The starting design was a 69-residue minibinder with two helices, both lying against its target, a homeodomain-like domain-containing protein from Bacillales.

Target sequence: MPWKQAATVILSDRQRKILESFKKGTHTPLHFIERSTIILMAADGITNKQIARETGLDRNKVKLWRIRWDKASAETAKVEAERPNALKAHIQSVLSDEQRSGAPATFTPEQVAHIIAIACQSPKEHGVPMSHWTPSELARQAVKQGIVESISPRQVGRFLKRCGLEASSQPVLAQSEHREP

Starting binder: SEEERIKEIISILSFLIDRTKKNIERTKNNKKLSKKEKKKEVKKLQSRLAFLKFLRNEFKERLEDVQSQ

The predicted pose of the binder on its target:
Amino acid sequence: MPWKQAATVILSDRQRKILESFKKGTHTPLHFIERSTIILMAADGITNKQIARETGLDRNKVKLWRIRWDKASAETAKVEAERPNALKAHIQSVLSDEQRSGAPATFTPEQVAHIIAIACQSPKEHGVPMSHWTPSELARQAVKQGIVESISPRQVGRFLKRCGLEASSQPVLAQSEHREP
Amino acid sequence: SEEERIKEIISILSFLIDRTKKNIERTKNNKKLSKKEKKKEVKKLQSRLAFLKFLRNEFKERLEDVQSQ
Repeated sequence: MPWKQAATVILSDRQRKILESFKKGTHTPLHFIERSTIILMAADGITNKQIARETGLDRNKVKLWRIRWDKASAETAKVEAERPNALKAHIQSVLSDEQRSGAPATFTPEQVAHIIAIACQSPKEHGVPMSHWTPSELARQAVKQGIVESISPRQVGRFLKRCGLEASSQPVLAQSEHREP
Repeated sequence: SEEERIKEIISILSFLIDRTKKNIERTKNNKKLSKKEKKKEVKKLQSRLAFLKFLRNEFKERLEDVQSQ
């Protein structure tokens, strides 16, 4: 089962020109510019850390868009070879996913799982002098650690409830350490 | 390291998955619950299980990507 290395972004000349044209568009939405910039910098070999620093974006958002680009790369190459006049629209579709106007904040599975992992650990392990997590403290930690750009305590509570973690008076849980009922 | 962090998250999700499976069995065997209450609680736990498995699968794919570098 061969795996493609996901760390390197390789762009054809045509793909690069299209991404650069998005950055120069008069009415290009900001998030579309940001995503195009991420891919272009990644193709130049720039690390996620440095991309995040230069764009002001969260490292996890940078990682998300590199992964989404890589997962689409086979289809992008197919479109370029078979339907080159559709390449621009295809790239727009890859970069436009899940960012509709008026939509609630969207969190990747990685972001959600990382928040849940913190919730299963003690606050002291994260430098928080508390005996148990609250959704407010988890939200602050998720932002502080760069997992998300922003998140409300209510949304954290939704994730906790969905995963079977009590949100409002949760004791410090050693759920990853063989806790017994 | 990023790989160790991913493995830790997978471990935590696996623990939560196992706990949820055990809770489903407890609910099915709980003689104090009505048939309707059992069905409702099992459905909720099954939805939770599916969500946790989805999260873990995303991280397993991420781990494979990191290990193939």

Every structure and binding outcome here was computed, and none was measured.

On binder helix 1, I9 and I12 rested against the target helix carrying H114, A117 and C120, while R19 hydrogen-bonded to the backbone of target G164. On helix 2, R48, F51 and L52 gathered around target C163. Further along, binder F54, L55, E58 and F59 covered the target's P109 to A113 stretch, and R62 formed a salt bridge with target E110. Each edit was made on the best design so far, which I'll call the parent.

With L16N, predicted binding weakened, so the parent stayed. The helix 1 leucine had only grazed target I116, C120 and L165, yet the asparagine design could not be placed with confidence. That patch is nonpolar, and an amide there probably gave up water without finding hydrogen-bond partners.

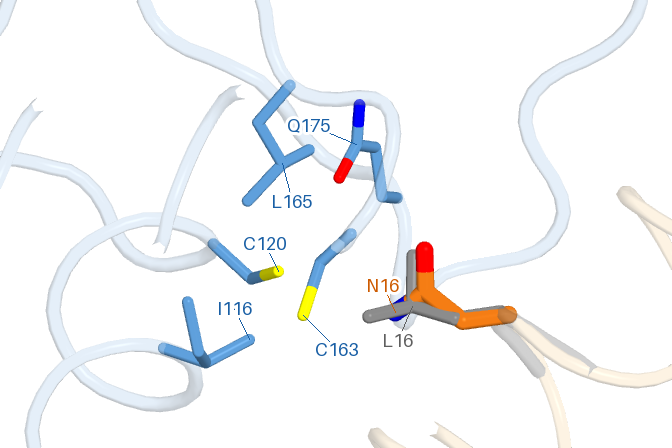
L16N beside target I116, C120 and L165, with the old side chain gray, the new one orange and target residues blue. Only one of the repeated predictions is pictured each time, with dashes for its possible hydrogen bonds; the description keeps to bonds found in a majority of the models.

Once R48N was made, the binder was predicted to bind more tightly, and this design became the parent. On helix 2, the arginine had hydrogen-bonded to the backbone of target K161 and R162 and leaned on C163 and G164. The asparagine simply lay against R162, in a shifted pose. Losing contacts doesn't explain a gain, though removing a positive charge beside two basic target residues may have helped.

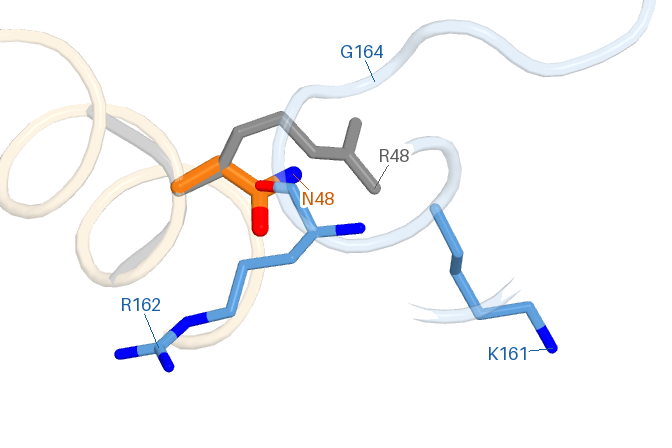
R48N with target K161, R162 and G164, the old binder overlaid on the new pose.

The L16F design's modelled grip was far looser than the parent's, and the edit was dropped. Binder L16 had been sitting against target C120 and L165, and phenylalanine left no reliable pose. Since the ring is nonpolar too, its bulk or shape was the likely problem.

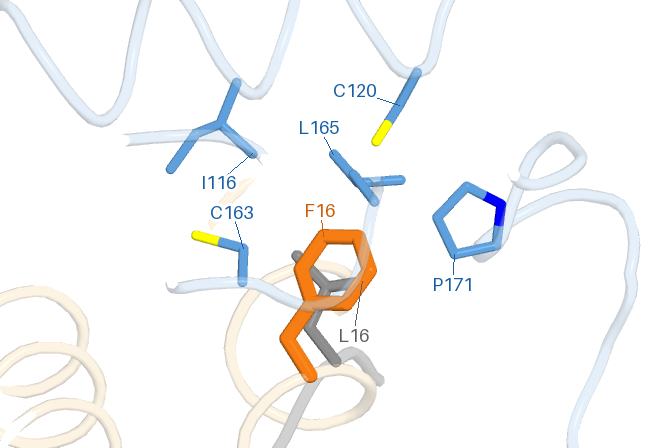
L16F among target I116, C120, C163, L165 and P171.

The binder was next changed by K53R, with no net effect on predicted binding. The pose moved, but neither side chain at this helix 2 position kept a lasting contact with the target, and the charge was unchanged. The parent stayed.

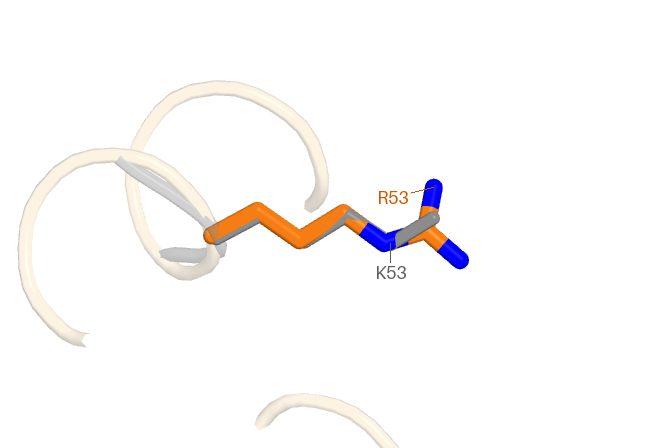
K53R, with no target residue near enough to be drawn.

The E8K design's computed interaction kept about the strength of the parent's, and it was not carried forward. On helix 1, the glutamate's hydrogen bond to target Q121 gave way to a lysine salt bridge with target E125, and binder N48 gained a hydrogen bond to the backbone of target R162. Either charge could apparently find a partner here.

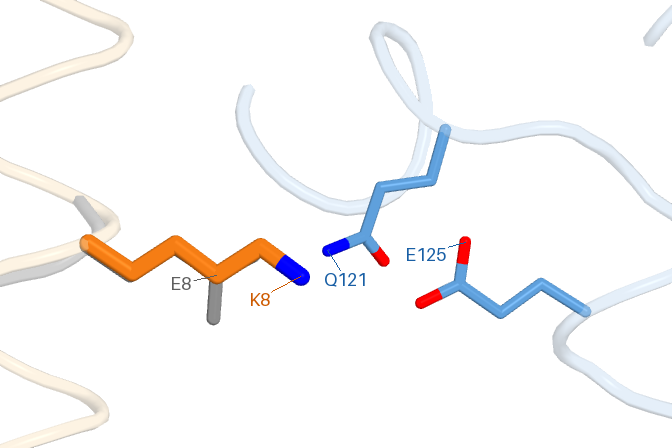
E8K beside target Q121 and E125.

With F51D, predicted binding weakened sharply, and the edit was discarded. The helix 2 phenylalanine had nestled against target V112, R162 and C163, whereas the aspartate design had no dependable pose. A nearby arginine might make an acid look attractive, but a short carboxylate probably could not replace the ring's broad nonpolar surface.

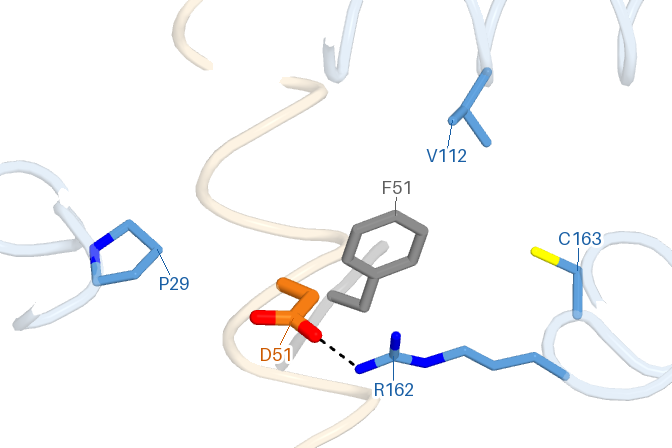
F51D with target P29, V112, R162 and C163.

Once R62D was introduced, the binder was expected to bind far more loosely, so the parent stood. The arginine, late in helix 2, had paired with target E110, and with aspartate no trustworthy pose emerged. The simplest reading is that a salt bridge had been traded for repulsion between two acids.

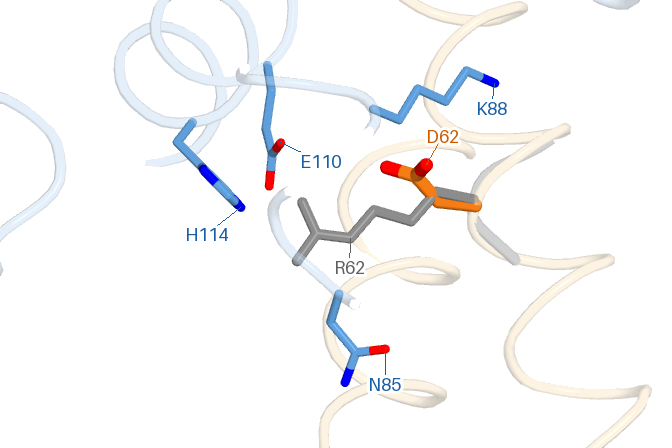
R62D on the parent's pose, near target N85, K88, E110 and H114.

The E61Y design's predicted grip was tighter than before, making it the new parent. The helix 2 glutamate had formed a salt bridge with target K88, while the tyrosine had no consistent partner. The pose shifted, and binder N48 gained hydrogen bonds to the backbone of target K161 and R162, plus contact with C163. Meanwhile, binder E8, I12 and F51 lost their contacts with target Q121, C120 and V112, respectively. The benefit may have come from this reseating, since the tyrosine's own contacts don't explain it.

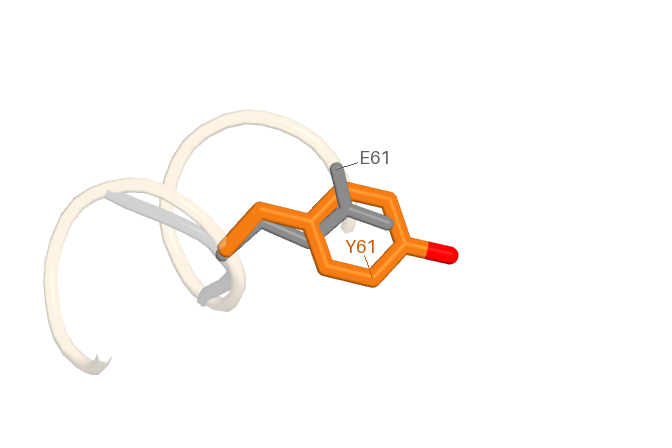
E61Y, with no target residue close enough to be shown.

Changing the binder by L52V had no net effect on computed binding, and leucine was kept. Both side chains at this helix 2 position lay against target C163, so the smaller one seemed sufficient for that contact.

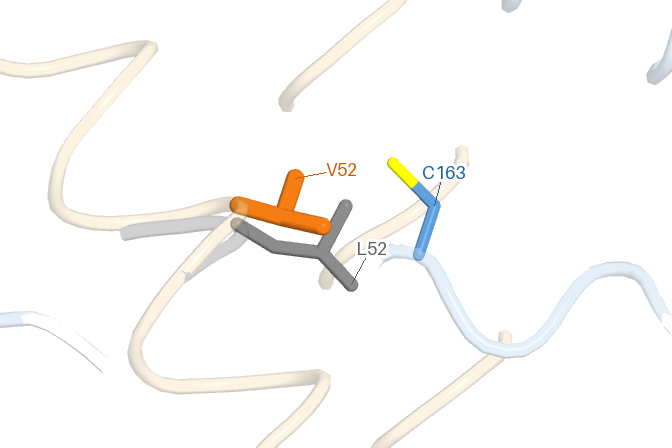
L52V next to target C163.

The I9Y design's modelled interaction gained strength over the parent's, and the edit was carried forward. On helix 1, isoleucine had touched target A113 and H114. Tyrosine kept both and also reached E110. Its longer, flatter side chain probably covered more of that target helix, with a hydroxyl suited to the partly polar surroundings.

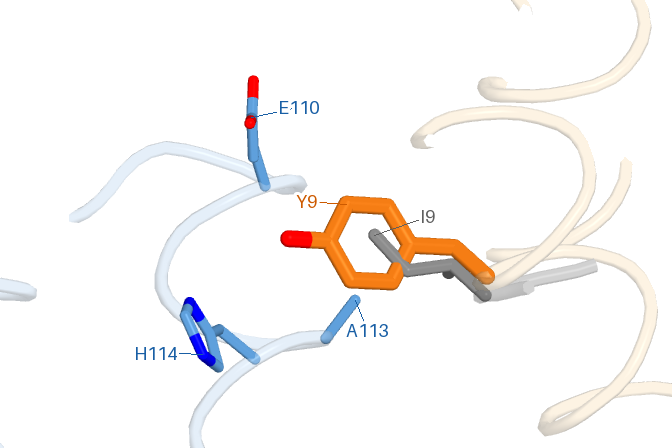
I9Y against target E110, A113 and H114.

With F59Y, predicted binding fell steeply, and the parent was retained. The helix 2 phenylalanine had fitted against target P109, E110 and A113, but the tyrosine design found no convincing pose. The only addition was a hydroxyl, which suggests that the ring's tip had no room or no partner for a polar group.

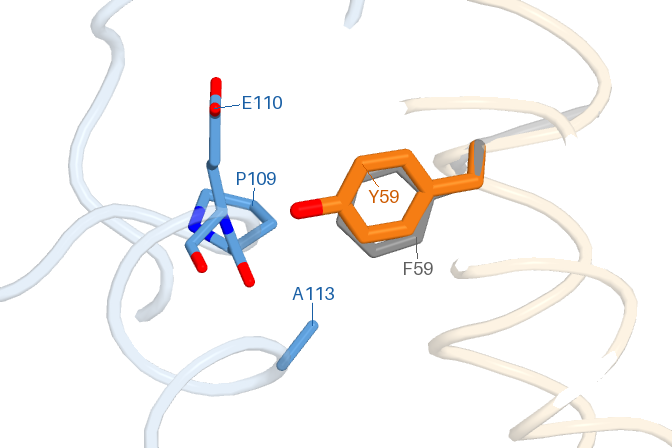
F59Y on the parent's pose, with target P109, E110 and A113.

Once L55M was in place, the binder was predicted to bind much as before, so the edit was not kept. On helix 2, leucine had contacted target P109, and methionine added L30, V112 and A113. The wider reach brought no clear benefit, perhaps because a more flexible side chain costs more to hold still.

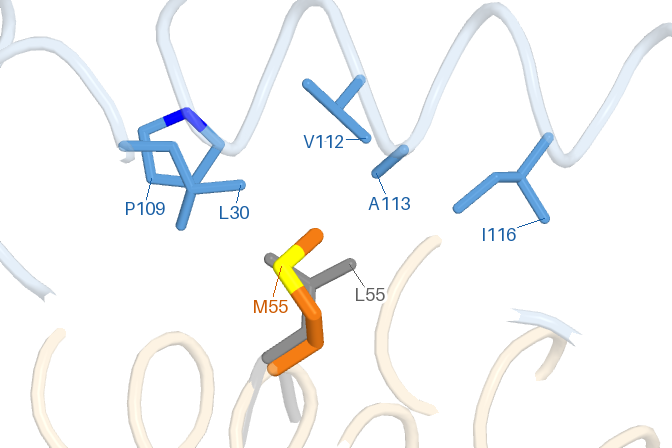
L55M among target L30, P109, V112, A113 and I116.

The A50G design's computed grip was tighter than before, and it took over as parent. Alanine and glycine at this helix 2 position both just brushed target R53, E54, T55 and G56, so the contacts don't account for the change. Glycine usually destabilizes a helix, but losing the methyl may have eased a close approach.

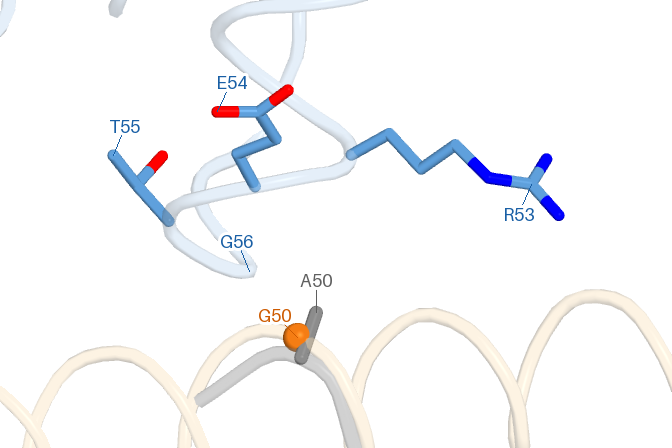
A50G opposite target R53, E54, T55 and G56.

The binder was then changed by I6L, which left predicted binding about level and the parent in place. Isoleucine, early in helix 1, had made no persistent contact, and leucine only skimmed target E110, as fits a position at the rim of the interface.

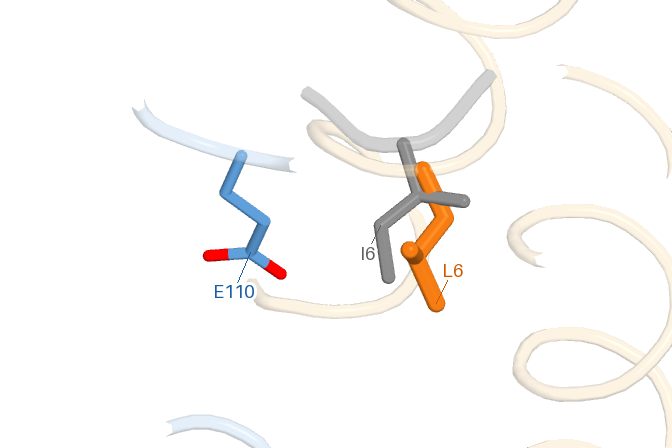
I6L near target E110.

The E2Y design's modelled interaction roughly matched the parent's, and it was set aside. The glutamate at the start of helix 1 had no regular target partner. Tyrosine lightly touched target T26 and E110, while binder R62 lost its contact with T26, so the small changes may have cancelled.

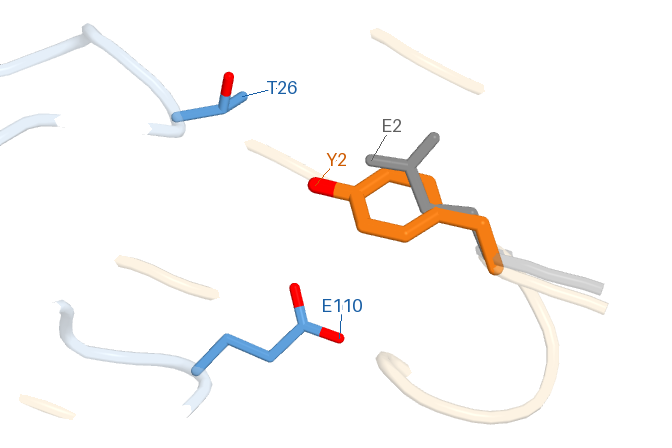
E2Y near target T26 and E110.

With L52V, tried again on a parent now carrying Y9 and G50, predicted binding held steady. Valine preserved the contact with target C163, and binder N48 picked up target G164 without evident benefit. Leucine again stayed.

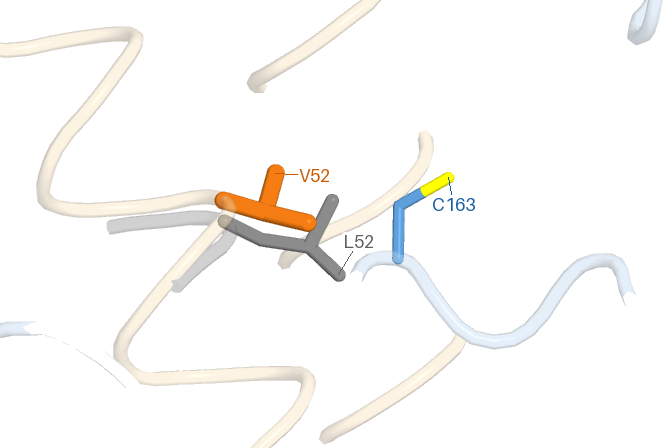
The repeated L52V edit beside target C163.

Once F51Q was made, the binder was predicted to bind far more loosely, and the edit was rejected. In this parent the ring had lain against target L30, R162 and C163, and glutamine gave no reliable pose. A neutral polar residue had now failed as aspartate did, pointing to loss of the nonpolar ring more than to charge alone.

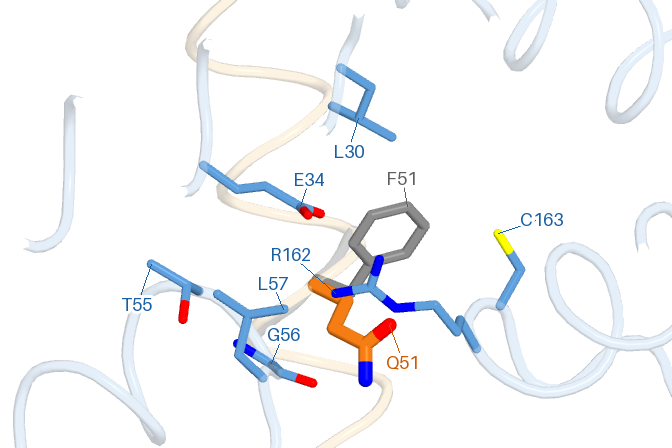
F51Q on the parent's pose, with target residues including L30, R162 and C163.

The best design overall carried I9Y, R48N, A50G and E61Y. Its predicted binding was far better than the starting design's, and its interface was modelled with confidence.

Final binder: SEEERIKEYISILSFLIDRTKKNIERTKNNKKLSKKEKKKEVKKLQSNLGFLKFLRNEFKYRLEDVQSQ

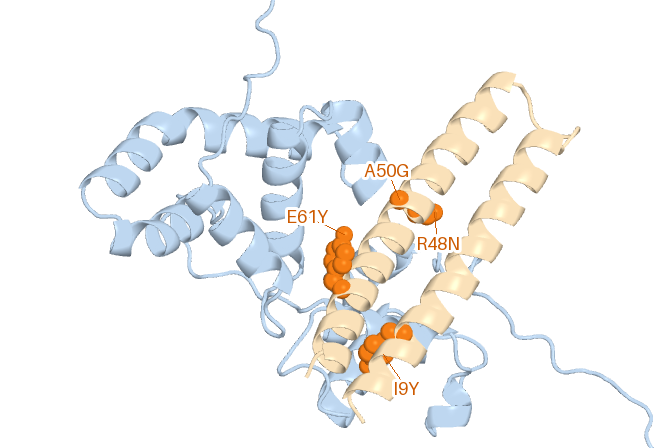
The final complex, with the target pale blue, the binder pale orange and side chains that differ from the start as orange spheres.

Against this target, the predictions favored a closely fitted nonpolar core: binder L16 against target C120 and L165, F51 against target L30, R162 and C163, and F59 against target P109, E110 and A113. Around it, they favored tyrosine at binder position 9, glycine at 50, and a short, neutral asparagine at 48 that hydrogen-bonded to the backbone of target K161 and R162. Tyrosine at 61 seemed to help indirectly.

Binder position 62 favored arginine over aspartate, although in the final model R62 lay against target T26 and binder R5 supplied the salt bridge to target E110. Binder F54 covered target I33, E34, T37 and T55, and binder R19 and S47 hydrogen-bonded to the target's backbone, but those positions were never varied. Binder positions 2, 6, 8, 52, 53 and 55 tolerated the edits tried without clear gain. What the predictions argued against was a polar or bulkier residue at 16, a polar replacement for F51, a hydroxyl on F59 and an acid at 62.